# Minibinder variants against a PAS domain-containing protein

Target, a PAS domain-containing protein from Pseudomonadota: MTFRNADKAAGIAEGDLTGLADAVFHDIPDAVICADYEGLIRFWNAGAERIFGFSRDEAVGQSLEIIIPERLRQRHWDAYRRMMETGRSRHPSNEPLSVPAQTKSGQTISIQFTVAPLPGPYGVVAGIVAVLRYATATFQELRRLRADKRGM

Starting binder: SNGDGNLTEEEKQEKKIILMFVMAEALALMRRLKKLIKVVKKLLKEAIDSGAPEISIEFAKTLLKKLKMMYKEFKSQRIEAKQMYDELN

The two are predicted to dock like this:
């Protein structure tokens, strides 16, 4: 049994993403994260540093687990594996999810995120691209008003 | 609510205030996404022109597509909030 497809899917090399204009991603307020097939962080912008507290040097090469509360890690990895295998996100890529995350200091925060599979060579998934921000009270209130709408 | 499914005037006013904040937040997010989309388009063009690694180009394409879809979603949220607001008048 060979592991050629898994090897290729895990093939986001160190430095592949450093040629992207880091200064451009530095100025955006949102966190932008890339993780490879195995869930190792390969891109971590200034927004991710501000929100999660890990510097780029601390985060790149680490597992996404560093921002996932322990109680949610198994569910996270089950969903991640399924996305790597199918190339499909369970949720629409343009619809943010509101979930707990943990920071470097151990604080639990609420984030809104969207995720898309990152295409790799030969039809395999190379990893993910995620855009994240702090969850807002307004997002939660709109959800509540949508639930109430049928009473109008 | 007074228990009959109709909203009191106070409940209507509370919902209107929330909907105003939803509309304002959605508009602010759309403006930020429009700027970010413009930036990522420039980044993608520069990456292609400079011969950046294929995965870097795919990253920029994937991000651009996602940001455009997020923009559409917040636009839809703003329209929905406006409609709900108008229904309370």
């Amino acid at each position: 049994m060979t592991f050629r497809n898994a090897d290729k899917a895990a093939g986001i090399a160190e430095g592949d993403l450093t040629g992207l204009a880091d200064a451009v991603f530095h100025d955006i307020p949102d966190a932008v994260i890339c993780a490879d097939y195995e869930g190792l962080i390969r891109f971590w912008n200034a927004g991710a540093e501000r929100i999660f507290g890990f510097s780029r040097d601390e985060a790149v090469g680490q597992s996404l687990e560093i921002i996932i509360p322990e109680r949610l890690r198994q569910r996270h990895w089950d969903a991640y594996r399924r996305m790597m295998e199918t190339g499909r996100s369970r949720h629409p890529s343009n619809e943010p999810l509101s979930v707990p995350a943990q920071t470097k200091s151990g604080q639990t925060i609420s984030i809104q995120f969207t995720v898309a599979p990152l295409p790799g060579p030969y039809g395999v998934v190379a990893g993910i691209v995620a855009v994240l921000r702090y969850a807002t009270a307004t997002f939660q209130e709109l959800r509540r008003l949508r639930a109430d709408k049928r009473g109008m | 609510s007074n228990g009959d499914g109709n909203l009191t005037e106070e409940e209507k006013q509370e919902k209107k205030i929330i909907l105003m904040f939803v509309m304002a937040e959605a508009l602010a997010l759309m403006r930020r996404l429009k700027k970010l989309i413009k930036v990522v388009k420039k980044l993608l063009k520069e990456a292609i022109d400079s011969g950046a690694p294929e995965i870097s180009i795919e990253f920029a394409k994937t991000l651009l597509k996602k940001l455009k879809m997020m923009y559409k979603e917040f636009k839809s949220q703003r329209i929905e909030a406006k409609q709900m607001y108008d229904e309370l008048n």

All structures here are predicted, and every binding outcome is computed from them rather than measured.

## T62S

After T62S, the binder is predicted to hold the target more loosely than does the template, the best design so far and here the starting one. Binder T62, on helix 2, rests against V129 in a target strand. Serine keeps the hydroxyl but drops a methyl group, which may weaken that packing. The candidate has no reliable bound structure in which to check this.

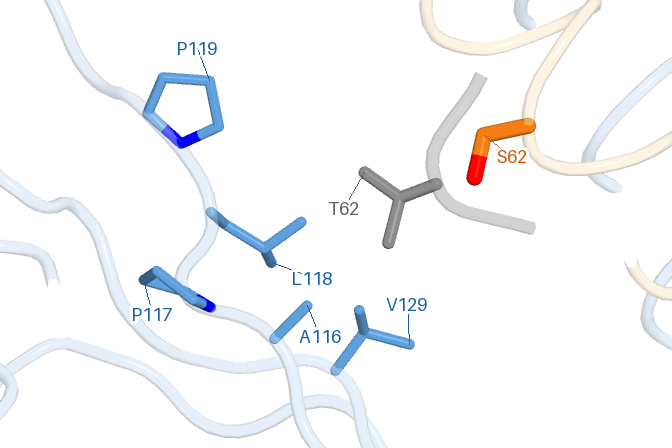
T62S near target A116, L118 and V129, with the old side chain gray, the new one orange and target residues blue. Throughout, dashed lines are the polar contacts of just the one model drawn; the text follows the consensus of the predictions, so the two can differ.

## T62M

Set against the template, T62M underperforms in predicted binding. Methionine offers target V129 more nonpolar surface than threonine does, yet the binder finds no convincing placement. Since both a smaller and a longer side chain fare worse, threonine's compact, branched shape may be what fits.

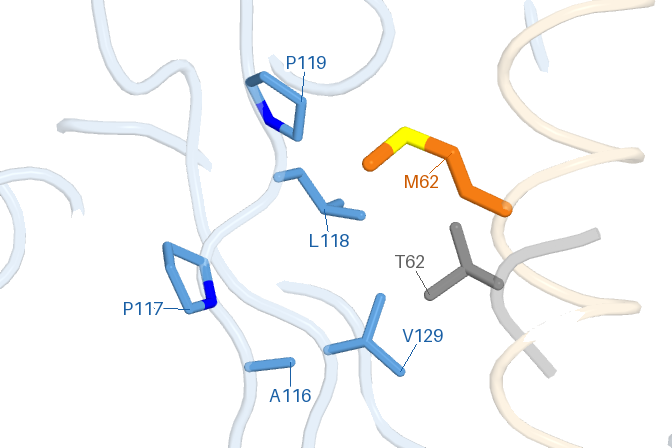
T62M beside target A116, L118 and V129.

## E58Y

The E58Y variant loses predicted affinity. Binder E58, on helix 2, only grazes target L118 and P119, and the tyrosine candidate cannot be placed with confidence. Such slight original contact does not explain the loss.

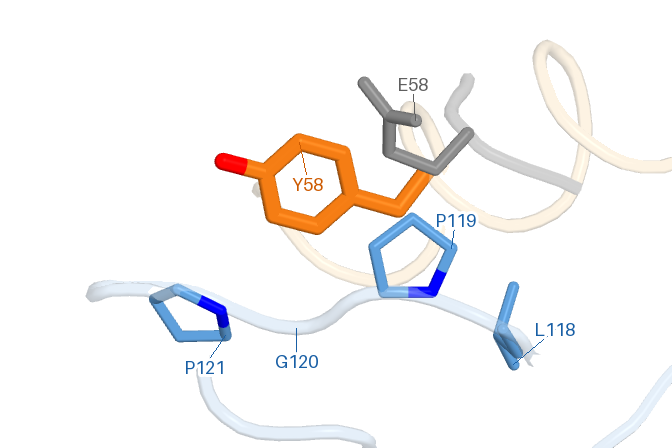
E58Y near target L118 and P119.

## E73F

With E73F, modelled binding comes out stronger than for the template. Binder E73, on helix 2, has no consistent partner, whereas phenylalanine lies against target loop residues N94, E95 and P96 and against F139 in a target helix. Aromatic rings pair well with proline and with other rings, so the gain probably comes from covering this surface. Binder L36 and V40 also pick up target F25. This candidate becomes the template.

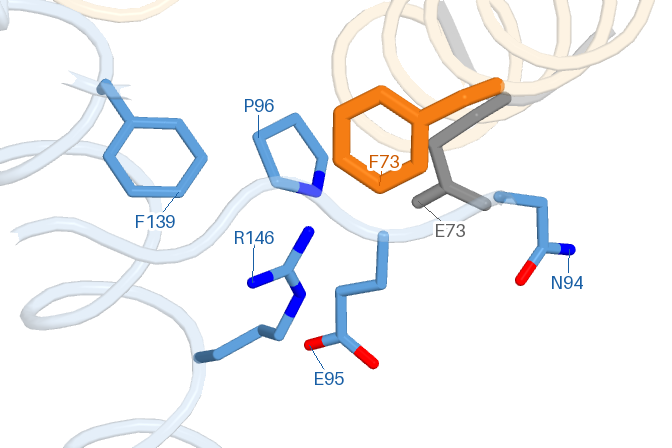
E73F among target N94, E95, P96 and F139.

## T62R

Consider T62R, which is predicted to worsen binding greatly. Binder position 62 trades target V129 for P119. Elsewhere, binder Q77 gains target F139, but binder K66 loses a hydrogen bond to the target S93 backbone and binder E80 stops packing against target R146. A long, charged side chain seems poorly suited to the nonpolar spot that threonine occupies.

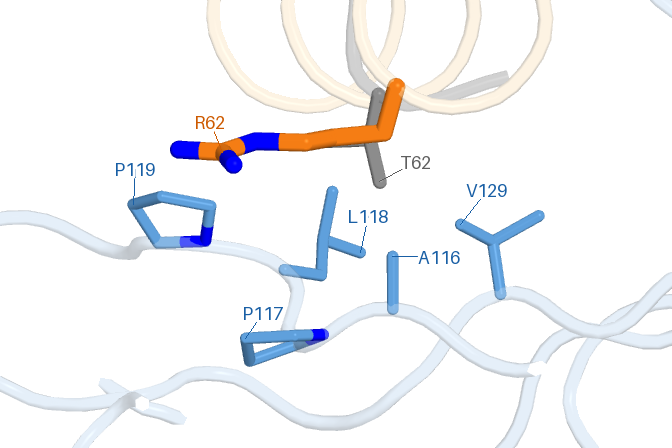
T62R with target L118, P119 and V129.

## F59L

After F59L, the binder is expected to grip the target less tightly than the template does. Binder F59, on helix 2, nestles among target L17, C34, F43 and V129. Leucine keeps L17 and V129 but exchanges C34 and F43 for target L20 and L118, and binder K66 again loses its bond to target S93. Both side chains are hydrophobic, which suggests that the ring's size and flat shape matter.

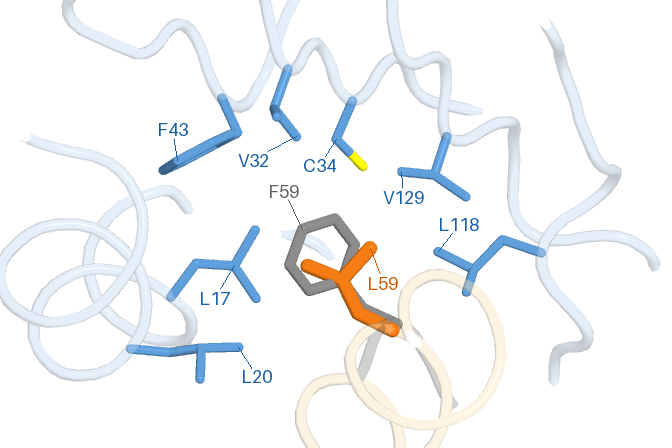
F59L among target L17, L20, C34, F43 and V129.

## K66V

Compared with the template, K66V performs far better in predicted binding. Binder K66, on helix 2, touches target T114 and hydrogen-bonds to the backbone of target S93 and V115. Valine gives up those bonds and sits on target strand residues T114, V115, A116 and V131, while binder T62 gains target A116 and L118. This largely nonpolar surface probably prefers a compact hydrophobic group to a charge that is costly to bury. K66V joins E73F in the template.

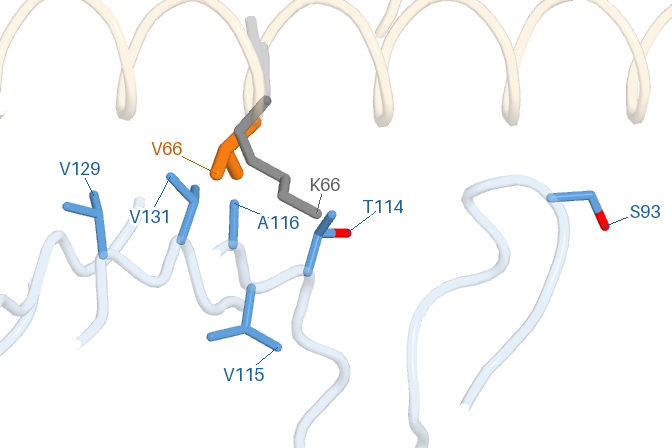
K66V with target S93, T114, V115, A116 and V131.

## E25D/I55M

The E25D/I55M variant roughly keeps its predicted affinity. On helix 1, binder E25 hydrogen-bonds to target T136 and T138, and the shorter aspartate reaches only T138. On helix 2, methionine at 55 retains target I12 and L118 but loses D16. Together these losses appear to cost little, and the template stands.

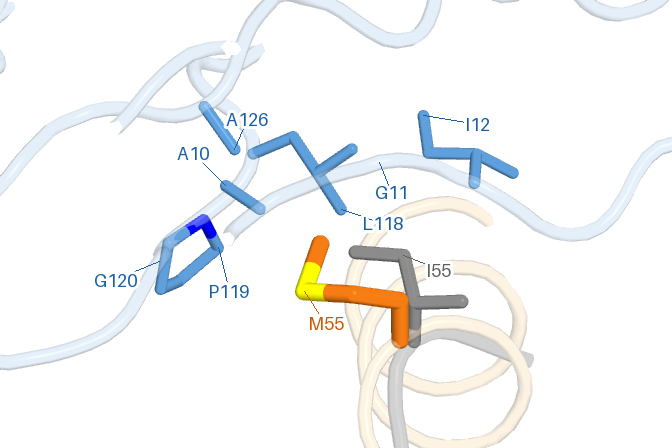
I55M near target I12 and L118.

## I55M/T62Y

With I55M/T62Y, computed binding comes out far weaker than for the template. Beforehand, binder I55 touches target I12, D16 and L118, and binder T62 fits against target A116, L118 and V129. Afterward, no dependable complex emerges. Crowding by tyrosine would agree with the other replacements at 62 and with the tolerance of I55M alongside E25D, though T62Y is not tested alone.

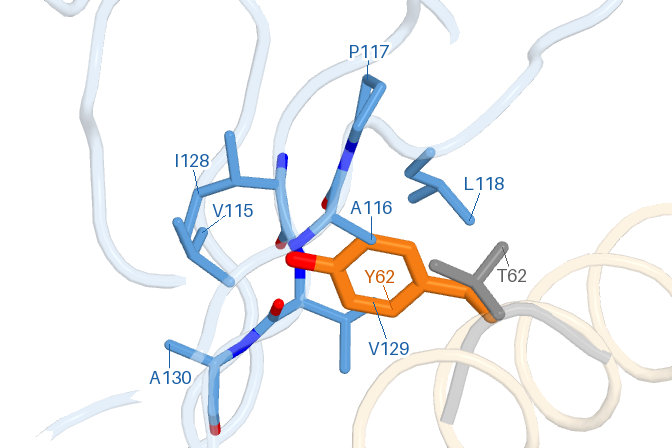
T62Y, laid onto the template's pose, near target A116, L118 and V129.

## L36S

Consider L36S, which leaves predicted binding about where it is. Serine at this helix 1 position still touches target I28, so leucine's bulk seems unnecessary. Nearby contacts rearrange: binder V39 moves from target V24 to D27, and binder L43 and L63 leave target F25. The template is unchanged.

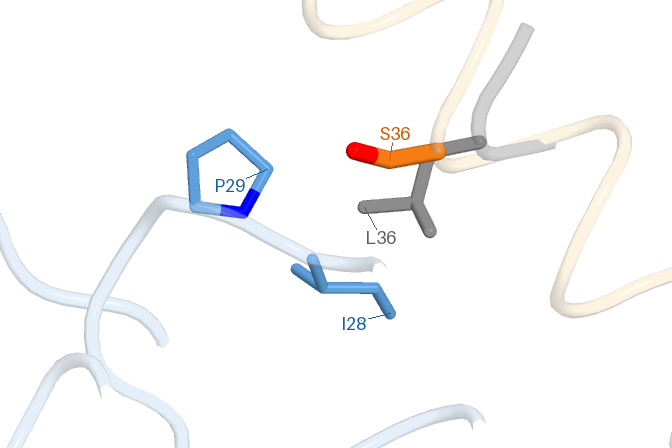
L36S beside target I28 and P29.

## I18M/L43K

After I18M/L43K, the binder is predicted to hold on about as tightly as the template does. Both positions lie on helix 1. Methionine at 18 preserves the contacts with target E141 and L145. Lysine at 43 keeps target L20 and swaps V24 and F25 for A23, its hydrocarbon stem perhaps standing in for leucine. Neither replacement is carried forward.

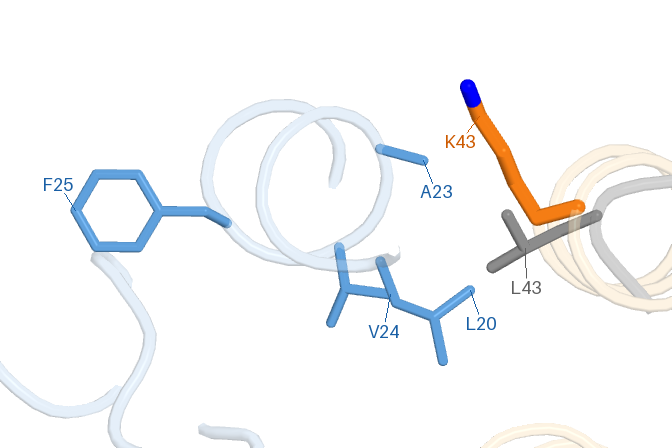
L43K near target L20, A23, V24 and F25.

## L36S/M70E

The pair L36S/M70E outperforms the template in modelled binding. Binder M70, on helix 2, leans on target T114 and V131. Glutamate stays against T114, adds a hydrogen bond to it and forms a salt bridge with target R133. Binder L67 takes up target V131, and binder S36 keeps target I28.

Because L36S alone makes little difference on the same template, the gain most likely comes from M70E, whose carboxylate finds both a hydroxyl and a positive charge. Both replacements enter the template.

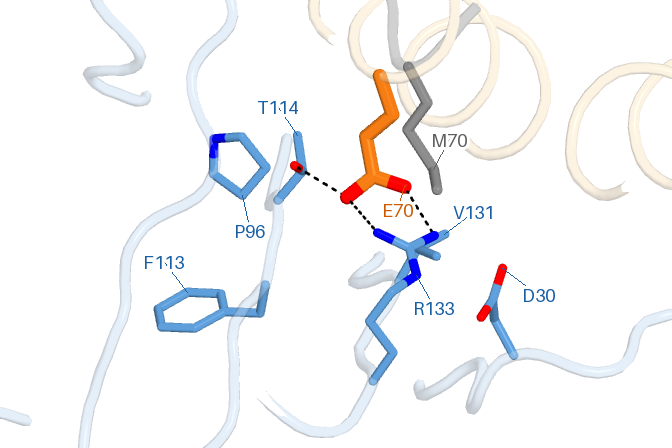
M70E with target T114, V131 and R133.

## I55Y/L63R

The I55Y/L63R variant loses a great deal of predicted affinity. On helix 2, position 55 lets go of target L118, and position 63 keeps target V32 but loses V129. The whole binder shifts, and its R32, S36 and V39 part from target P29, I28 and D27. Placing a charge on nonpolar strands is a plausible cause, but the effects of the two replacements cannot be separated.

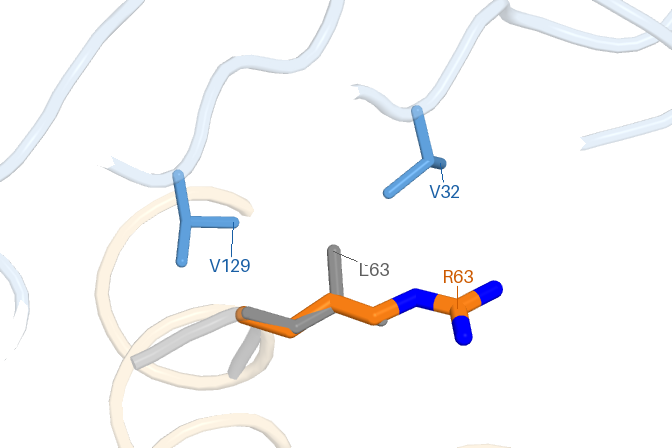
L63R near target V32 and V129, with the old binder laid onto the new pose.

## L63Y

With L63Y, predicted binding comes out weaker than for the template. Tyrosine keeps target V32 and reaches V24 and V131 but, like arginine, loses V129. Binder L67 also loses target V131, and binder M69 loses target H91. The larger ring may disturb neighboring packing that leucine accommodates.

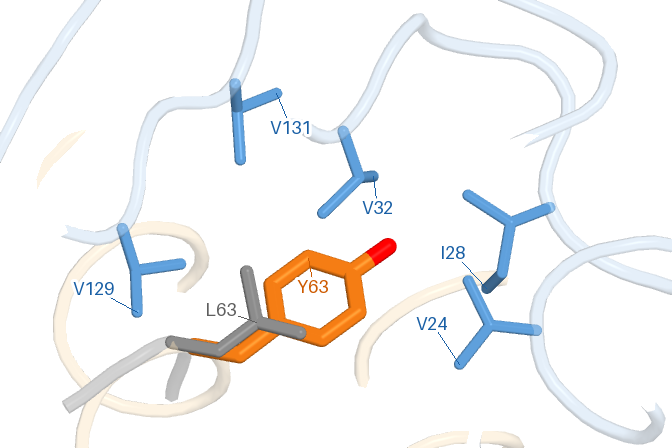
L63Y among target V24, V32, V129 and V131.

## L33V/V39M

Consider L33V/V39M, which has little effect on computed binding. On helix 1, position 33 only brushes target R133 as either leucine or valine, and methionine at 39 meets the same target D27 and I28 as valine. Binder F74 gains target R133 without evident benefit. The template is retained.

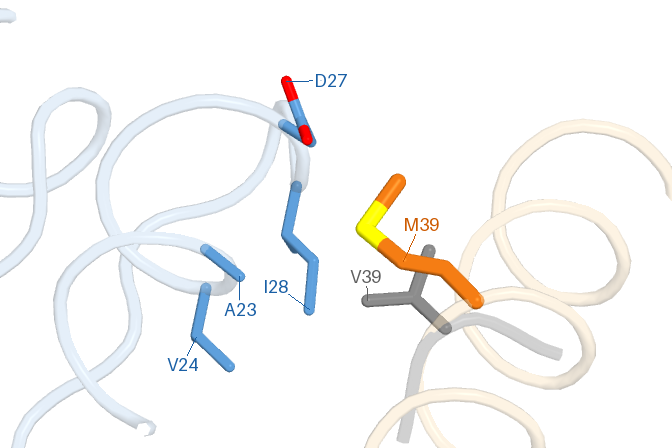
V39M beside target D27 and I28.

## L36S/K66V/M70E/E73F

The best design overall carries these four replacements and is predicted to bind far better than the starting binder.

Final binder: SNGDGNLTEEEKQEKKIILMFVMAEALALMRRLKKSIKVVKKLLKEAIDSGAPEISIEFAKTLLKVLKMEYKFFKSQRIEAKQMYDELN

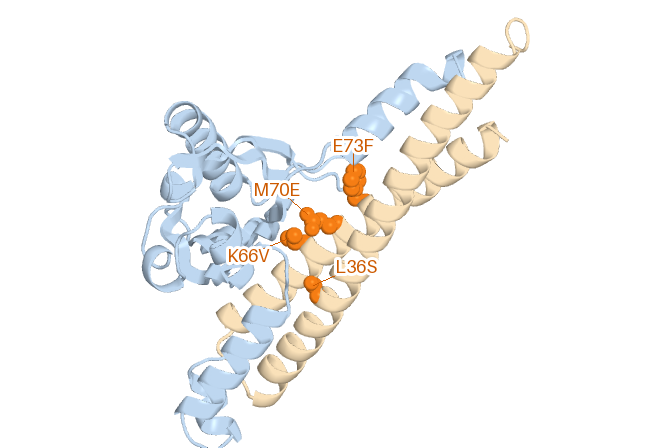
The final complex, with the target pale blue, the binder pale orange and the L36S/K66V/M70E/E73F side chains as orange spheres.

## What the target wants from a binder

The predictions favor a helix 2 that lays closely fitting, mostly nonpolar side chains on the target's strands. That means an aromatic ring at binder 59 for target C34 and F43, threonine at 62 and leucine at 63 around target V129, and a compact hydrophobic residue at 66 for target T114, A116 and V131. Farther along, they favor an acid at binder 70 facing target T114 and R133, and an aromatic ring at 73 against the target's N94–P96 loop.

Binder helix 1 adds contacts along target T138–L145 and D27–D30. It appears more forgiving, tolerating the replacements tried at 18, 25, 33, 36, 39 and 43.

The predictions argue against shrinking or enlarging binder T62, replacing F59 with leucine, putting tyrosine at 58, placing bulky polar residues at 63, or keeping lysine at 66 for its hydrogen bonds.